The target is bacterial elongation factor P.

Target sequence: MIAAADLRDGMVIKIEGELYRVIEAEYHAGGGQFGGMVFAKARNLRTQHIKEWRFNPNDKLEDVILERQEMEYLYTDGEDFYFMNPETFEQISLPREAIGHRERFLQPNMRIPVEMYEGAPVNVVFPEVVELRVVSAPPGLREHETSTYKTVILENGMEVLVPQFIKEGEVVRIEVETGRYLERVREVRKPGT

Starting binder sequence: QFERALRDFRNVKSRAEKRRILRPYARRLVRLIRAARRNNSREAARQARRVRRLIERMQEAMQ

This is the structural model for those sequences.
Amino acid sequence: MIAAADLRDGMVIKIEGELYRVIEAEYHAGGGQFGGMVFAKARNLRTQHIKEWRFNPNDKLEDVILERQEMEYLYTDGEDFYFMNPETFEQISLPREAIGHRERFLQPNMRIPVEMYEGAPVNVVFPEVVELRVVSAPPGLREHETSTYKTVILENGMEVLVPQFIKEGEVVRIEVETGRYLERVREVRKPGT
Amino acid sequence: QFERALRDFRNVKSRAEKRRILRPYARRLVRLIRAARRNNSREAARQARRVRRLIERMQEAMQ
């Protein structure tokens, strides 16, 4: 149990039988009185939906610590996603809802943390940013195209808007939450090697 | 041959039945991966890659 005033980004709380990961919590002090308000935004781990609350600073919340297990992604049957413990070969699954749009970042044999609550899987821990190679970059309409962006196809099949200077074969950073292009990855080489 | 299995899979109309057909291949994949890793079996590893490619093609057929 923790006070709502002590909520921090990344904490997991349990409310009405559901687990939420805190995305942000803002404490608004009450001008020298005992008043005040905590605005909390959190993501339901089961559904990926965001919910917002207003708490009194002294409201007691059940905080939860999840256990992380490194798993190997196996396959999906369209409704569930299956993972294997690489040491025991035991399988677990999570419904598509719990994965959400992030399913496009799962690759066969990928090692990825799965969060467990009381022995049951509840979440897959995706990185905030992934690096993906451009496999198709169609040409612009004209050499002096004024459009800032073009659509490319990444190695995982995603279509993403990127700056015109991005070429086939380059690696780009993609924000997992939004699917948006962040920047180009440049290979850095030391002079003379 | 896996091509015949994939052709038959594509002709199945029900997603539920497609899921039922897929499960035995998934179990076979795990057995092959286990054999490949615990017994250092190159043959099991080779078969695991073949089964995995079949599963991936079946997944594409489910959309």

Every structure and every binding outcome described here is computed; none has been measured.

### Step 1: p.Arg38Trp

What p.Arg38Trp does to binding is, by prediction, weaken it, so the starting design remains the parent. Arg38 sits on the binder's second helix, where its side chain hydrogen-bonds to the backbone of target Glu87 and lies against target Phe89. The model gives no trustworthy placement for Trp38, so its new contacts are unknown. A likely reason is polarity: tryptophan could still offer an aromatic surface to Phe89, but it lacks arginine's charge and much of its hydrogen-bonding capacity.

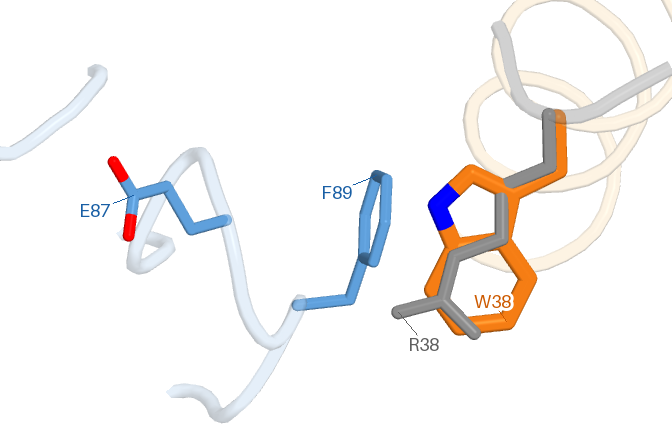
Close-up of p.Arg38Trp with target residues Glu87 and Phe89; the old side chain is gray, the new one orange and the target's residues blue. Throughout, dashed lines are the polar contacts of just the one model drawn; only those that persist from model to model count as bonds in the text.

### Step 2: p.Arg15Asp

Against the target, the p.Arg15Asp variant is predicted to perform far worse than the parent, which stays unchanged. Arg15, on the second helix, only grazes target Gly78 and Glu79. The mutation replaces a positive charge with a negative one, and the modelled position of Asp15 is too uncertain to read contacts from. Charge offers a plausible explanation: an acid here would face a target loop that already carries Asp77 and Glu79, so attraction could turn into repulsion.

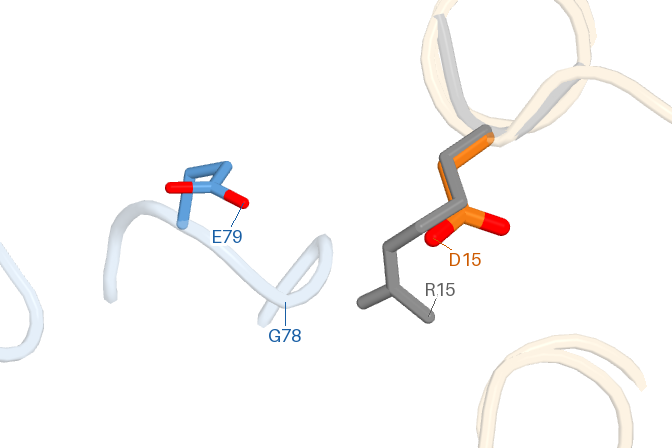
Close-up of p.Arg15Asp, laid onto the earlier design's pose, with target residues Gly78 and Glu79.

### Step 3: p.Arg34Phe

The p.Arg34Phe form of the binder is predicted to grip the target less tightly, and the parent is kept. Arg34 is another second-helix residue, and it rests on target Phe89. Phenylalanine might seem a natural partner for that ring, but the model does not settle on a pose for it. The probable cost is the loss of a charged, polar side chain that can cover an aromatic ring and still remain comfortable near water.

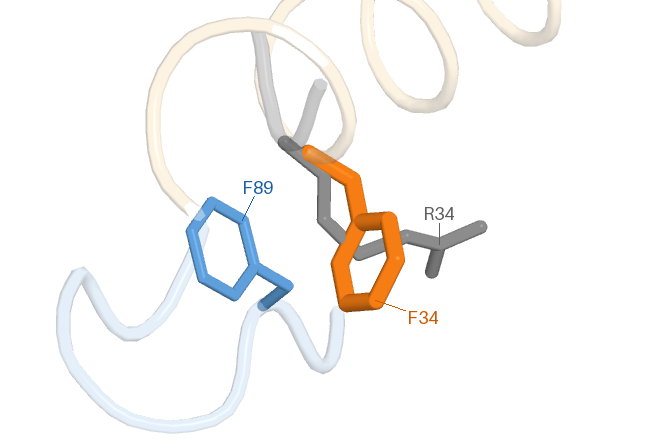
Close-up of p.Arg34Phe with target residue Phe89.

### Step 4: p.Arg23Lys

Carrying p.Arg23Lys, the binder is predicted to bind better than the parent, and Lys23 is carried forward. Arg23 lies on the second helix without a steady contact to the target. Lys23 does little more, coming only marginally near target Tyr75. The positive charge is preserved, so this is a conservative change, and the contacts do not explain the predicted gain.

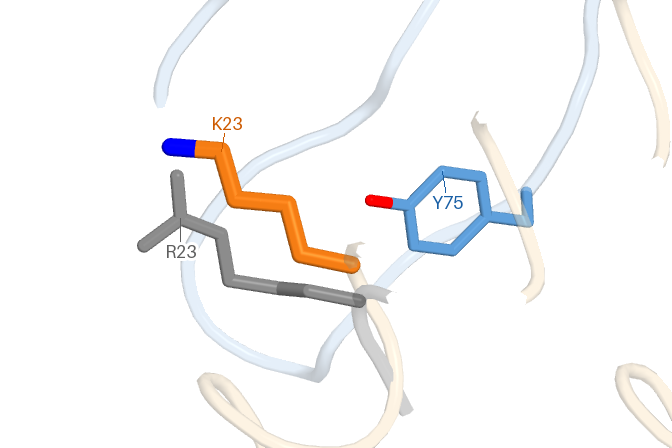
Close-up of p.Arg23Lys with target residue Tyr75.

### Step 5: p.Arg37Lys

What p.Arg37Lys does to binding is weaken it, according to the prediction, and the parent with Lys23 stands. Arg37, on the second helix, forms a salt bridge with target Glu72 and packs against target Phe89, despite having the like-charged target Arg111 close by. Lys37 keeps the packing and the awkward neighbor, but exchanges the salt bridge for a hydrogen bond to the backbone of target Pro86. Losing the pairing with Glu72 is the likely penalty: positive charge alone does not seem to be enough.

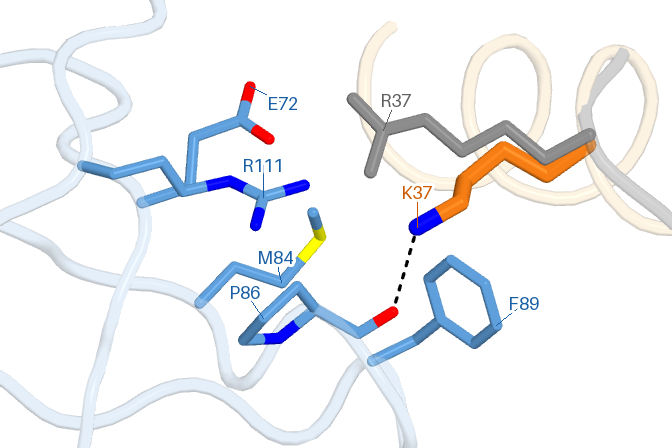
Close-up of p.Arg37Lys with target residues Glu72, Met84, Pro86, Phe89 and Arg111.

### Step 6: p.Arg52Phe

Against the target, the p.Arg52Phe variant is predicted to perform far worse than the parent, so Arg52 remains. This residue is on the third helix, where it packs on target Pro108 and hydrogen-bonds to target Asn109. Phe52 has no reliably modelled position. Phenylalanine could suit the proline, but it cannot replace the side-chain hydrogen bond to Asn109, which may account for part of the loss in this background.

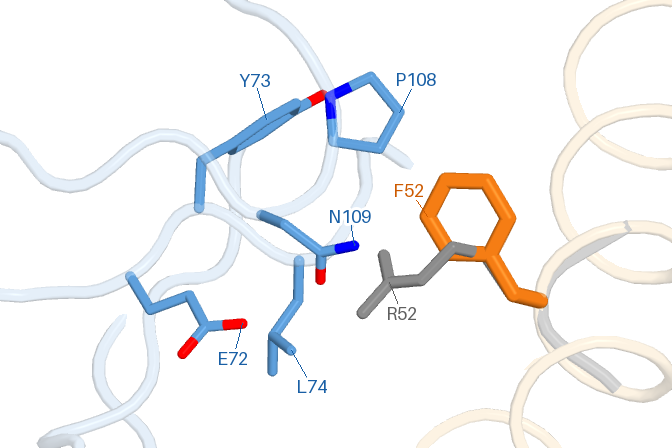
Close-up of p.Arg52Phe, laid onto the earlier design's pose, with target residues Glu72, Tyr73, Leu74, Pro108 and Asn109.

### Step 7: p.Arg34Phe, with Lys23 present

The p.Arg34Phe form of the binder, now tried alongside Lys23, is predicted to grip the target less tightly, and the parent holds. This time the model does place Phe34, and it packs on target Phe89 just as Arg34 does. The differences lie elsewhere: binder Arg19 loses its salt bridges with target Asp77 and Asp80, and binder Arg38 no longer packs on Phe89. Keeping the local contact therefore does not rescue the mutation. Again, the loss of arginine's charge and polarity is a reasonable suspect.

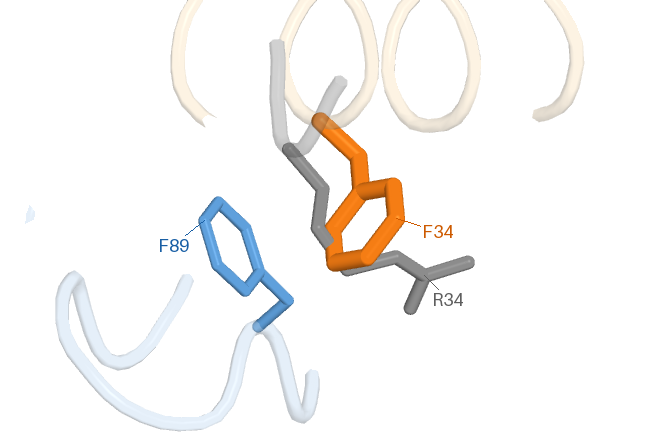
Close-up of p.Arg34Phe in the Lys23 background with target residue Phe89.

### Step 8: p.Arg19Tyr

Carrying p.Arg19Tyr, the binder is predicted to bind far worse than the parent, which is retained. Arg19, on the second helix, sits in an acidic patch: it forms salt bridges with target Asp77, Glu79 and Asp80 and packs on the first two. Tyr19 has no dependable pose. Tyrosine can hydrogen-bond, but it is neutral, so the likely loss is the positive charge that answers three acids at once.

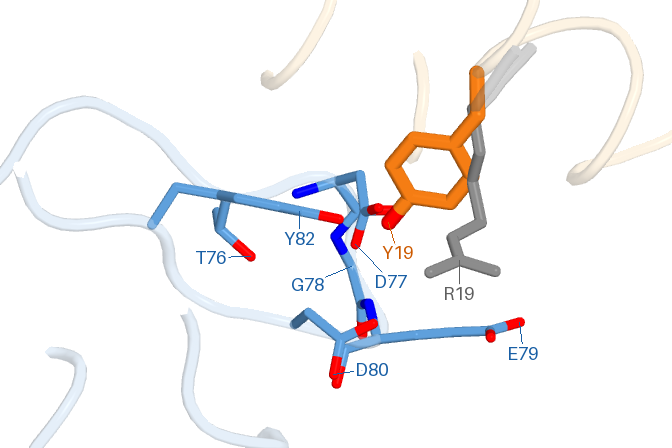
Close-up of p.Arg19Tyr, laid onto the earlier design's pose, with target residues Thr76, Asp77, Gly78, Glu79, Asp80 and Tyr82.

### Step 9: p.Val30Asn

What p.Val30Asn does to binding is weaken it greatly, by prediction, and Val30 stays in the parent. On the second helix, Val30 packs against target Met84 and Gln91. Asparagine is similar in size but polar, and the model cannot place it with confidence. The simplest inference is that a polar group is a poor match for the greasy side chain of Met84.

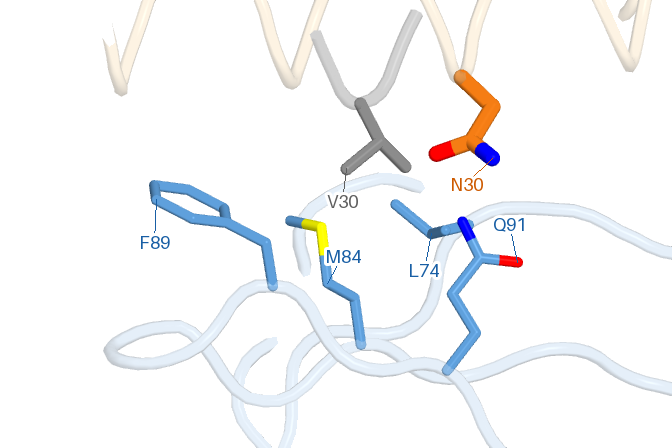
Close-up of p.Val30Asn with target residues Leu74, Met84, Phe89 and Gln91.

### Step 10: p.Gln59Thr

Against the target, the p.Gln59Thr variant is predicted to perform better than the parent, and Thr59 joins Lys23 in the new one. Gln59, on the third helix, packs on target Tyr75 and Thr76 and hydrogen-bonds to the backbone of Thr76. Thr59 keeps that hydrogen bond and the packing on Thr76 but gives up the contact with Tyr75. A shorter side chain that still makes the polar contact may simply fit more economically, although the contact list itself shows no gain.

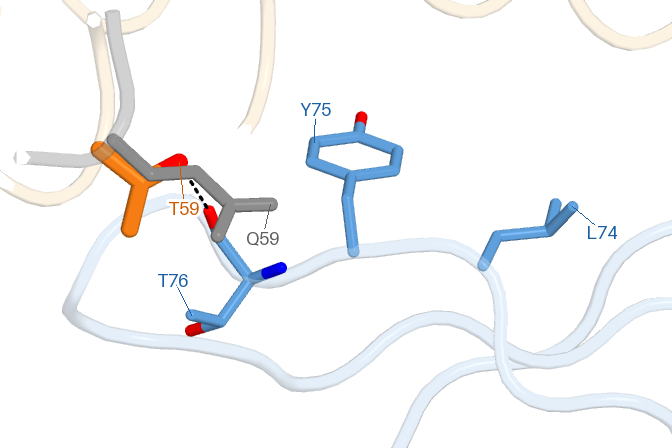
Close-up of p.Gln59Thr with target residues Leu74, Tyr75 and Thr76.

### Step 11: p.Arg27Asp

The p.Arg27Asp form of the binder is predicted to grip the target more tightly, and Asp27 becomes part of the parent. Arg27, on the second helix, has no steady target contact, whereas Asp27 hydrogen-bonds to target Gln91. Nearby, binder Arg15 gains a hydrogen bond to the backbone of target Asp77, while binder Arg19 stops packing on Glu79 and binder Leu22 stops packing on Asp77. The new polar contact with Gln91 is the most direct explanation for the improvement.

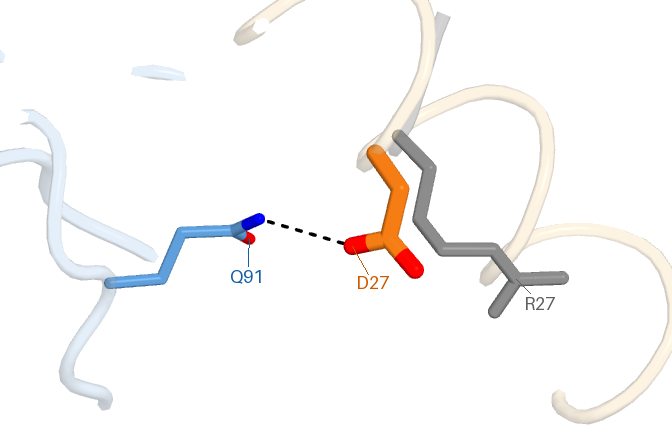
Close-up of p.Arg27Asp with target residue Gln91.

### Step 12: p.Val30Leu

Carrying p.Val30Leu, the binder is predicted to bind far worse than the parent, so valine is kept. In this parent, Val30 packs on target Met84, Phe89 and Gln91. Leucine is also hydrophobic but slightly larger, and its pose is not modelled with confidence. Since greasiness is preserved, size or shape is the likelier problem, which would suggest a snug fit around this position.

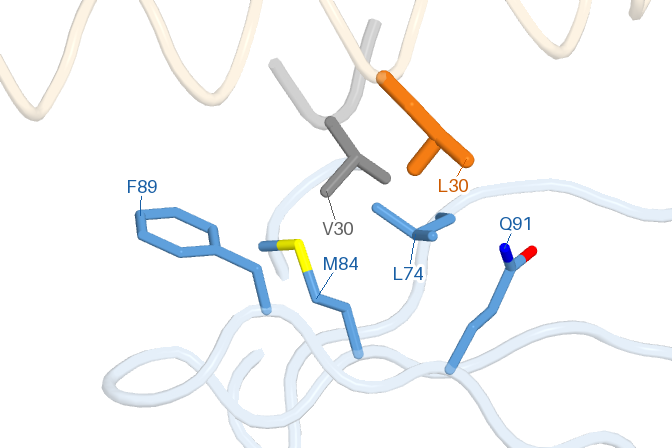
Close-up of p.Val30Leu with target residues Leu74, Met84, Phe89 and Gln91.

### Step 13: p.Ala26Gln

What p.Ala26Gln does to binding is, in the prediction, weaken it, and Ala26 remains. This small second-helix residue packs on target Tyr75, and so does Gln26. Around it, binder Leu22 packs on Asp77, Leu29 on Tyr75, and Thr59 hydrogen-bonds to the backbone of Thr76. Against those gains, Arg15 loses its hydrogen bond to the Asp77 backbone, Asp27 its hydrogen bond to Gln91, and Val30 its packing on Met84. The bulk of glutamine probably shifts how the helix sits.

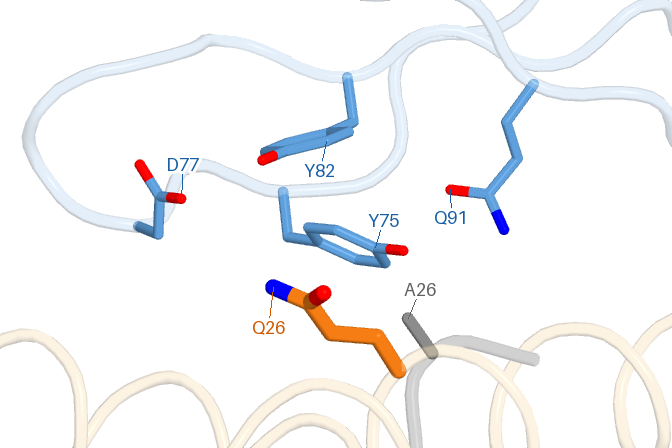
Close-up of p.Ala26Gln with target residues Tyr75, Asp77, Tyr82 and Gln91.

### Step 14: p.Val30Phe

Against the target, the p.Val30Phe variant is predicted to perform far worse than the parent, which does not change. Phe30 still packs on target Met84 and Phe89 but no longer on Gln91. Binder Arg19 and Leu22 gain packing on Glu79 and Asp77, while the hydrogen bonds from Arg15 to the Asp77 backbone and from Asp27 to Gln91 disappear, as does Ile33's packing on Met84. A ring is probably too large here, displacing useful neighbors even as it makes hydrophobic contacts of its own.

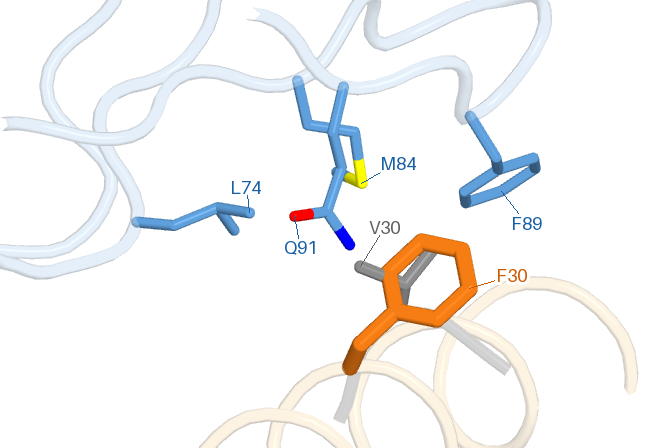
Close-up of p.Val30Phe with target residues Leu74, Met84, Phe89 and Gln91.

### Step 15: p.Arg37Tyr

The p.Arg37Tyr form of the binder is predicted to grip the target far less tightly, and Arg37 is retained. Tyr37 looks busy: it hydrogen-bonds to target Glu72 and Arg111 and packs on Pro86 and Phe89. Yet the salt bridge with Glu72 is gone, and so are Arg15's hydrogen bond to the Asp77 backbone, Asp27's to Gln91 and Val30's packing on Met84. Leu22 and Met62 gain minor packing, on Tyr75 and Gly78. A neutral side chain seems a poor substitute for a charged partner to Glu72.

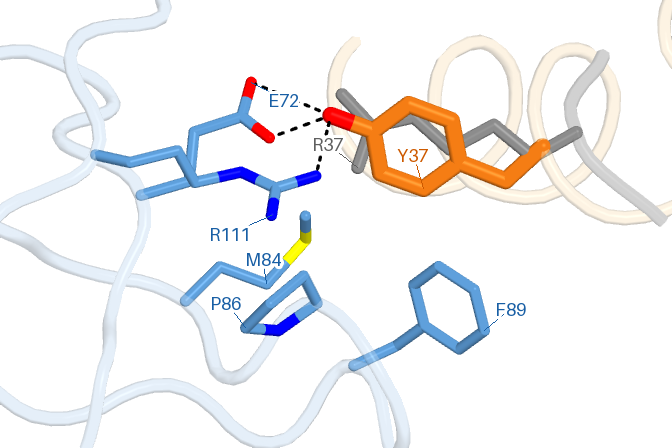
Close-up of p.Arg37Tyr with target residues Glu72, Met84, Pro86, Phe89 and Arg111.

### Step 16: p.Arg52Phe, with Thr59 and Asp27 present

Carrying p.Arg52Phe, the binder is predicted to bind better than the parent, and Phe52 is carried forward. Arg52 here hydrogen-bonds to the Leu74 backbone and to Asn109, and packs on Pro108. Phe52 keeps only the packing on Pro108, while binder Arg19 gains a hydrogen bond to target Tyr82. Aromatic packing on proline is favorable chemistry, but the same mutation fares very differently before Thr59 and Asp27 are in place. The background evidently matters, and the contacts do not show which of the two changes is responsible.

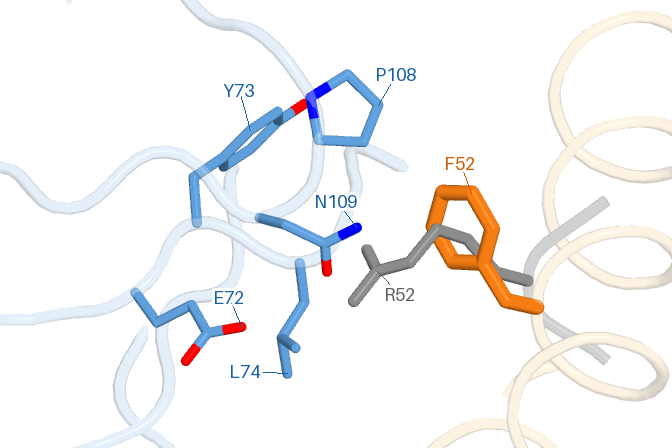
Close-up of p.Arg52Phe in the later background with target residues Glu72, Tyr73, Leu74, Pro108 and Asn109.

### Step 17: p.Leu29Ala

What p.Leu29Ala does to binding is weaken it greatly, by prediction, and Leu29 stays. This second-helix residue only skims target Leu74, and Ala29 makes no steady contact at all. Binder Phe52 moves its packing from Pro108 to Leu74, Arg19 loses its hydrogen bond to Tyr82, and Leu22 picks up packing on Asp77. So slight a direct contact does not explain so large a drop; lost hydrophobic bulk may matter indirectly.

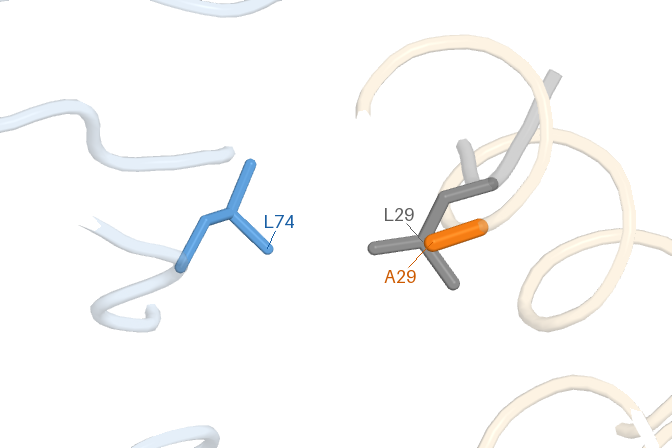
Close-up of p.Leu29Ala with target residue Leu74.

### Step 18: p.Arg37Lys, with Phe52 present

Against the target, the p.Arg37Lys variant in this background is predicted to perform far worse than the parent, so Arg37 stays. Lys37 packs on Phe89, hydrogen-bonds to the Pro86 backbone and forms a salt bridge with target Glu87, but it abandons Glu72. One acid has been exchanged for another without benefit, which suggests that the pairing with Glu72 is the one that counts.

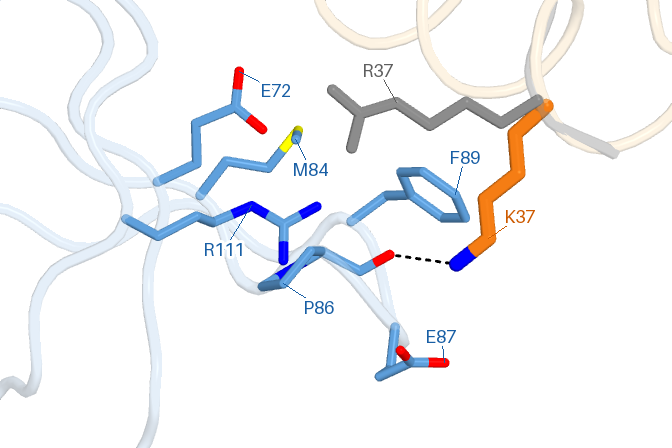
Close-up of p.Arg37Lys in the Phe52 background with target residues Glu72, Met84, Pro86, Glu87, Phe89 and Arg111.

### The best design and what the target wants

The overall best is the last parent, carrying p.Arg23Lys, p.Arg27Asp, p.Arg52Phe and p.Gln59Thr. It is predicted to bind far better than the starting design.

Final binder sequence: QFERALRDFRNVKSRAEKRRILKPYADRLVRLIRAARRNNSREAARQARRVFRLIERMTEAMQ

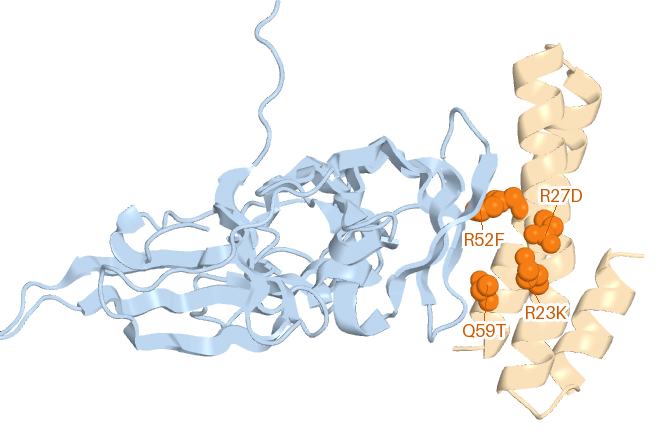
The whole final complex, with the target pale blue, the binder pale orange and the side chains that differ from the start shown as orange spheres.

The predictions favor a second helix that matches charge to charge. Arg19 should stay basic to meet target Asp77, Glu79 and Asp80, and an acid at position 15 is best avoided beside the same loop. Position 37 favors arginine specifically, paired with Glu72; neither lysine nor tyrosine replaces it, even when they find other partners. Arginine is also preferred at 34 and 38, near Phe89, over the aromatic residues tried there.

Between these charges, the helix needs a close hydrophobic fit. Position 30 favors valine against Met84, Phe89 and Gln91: polar asparagine, larger leucine and bulky phenylalanine all fare far worse. Position 26 favors small alanine over glutamine beside Tyr75, and position 29 favors leucine over alanine, for reasons the contacts leave open. Aspartate at 27 is favored where it can reach Gln91, while the benefit of lysine at 23 remains unexplained.

On the third helix, compact threonine is favored over glutamine at 59, near Tyr75 and Thr76. Phenylalanine at 52 suits Pro108 only in the later background, so it is best treated as a choice that depends on its neighbors. More broadly, a new contact is no guarantee of a better prediction if it costs a well-matched charge or disturbs the fit around it.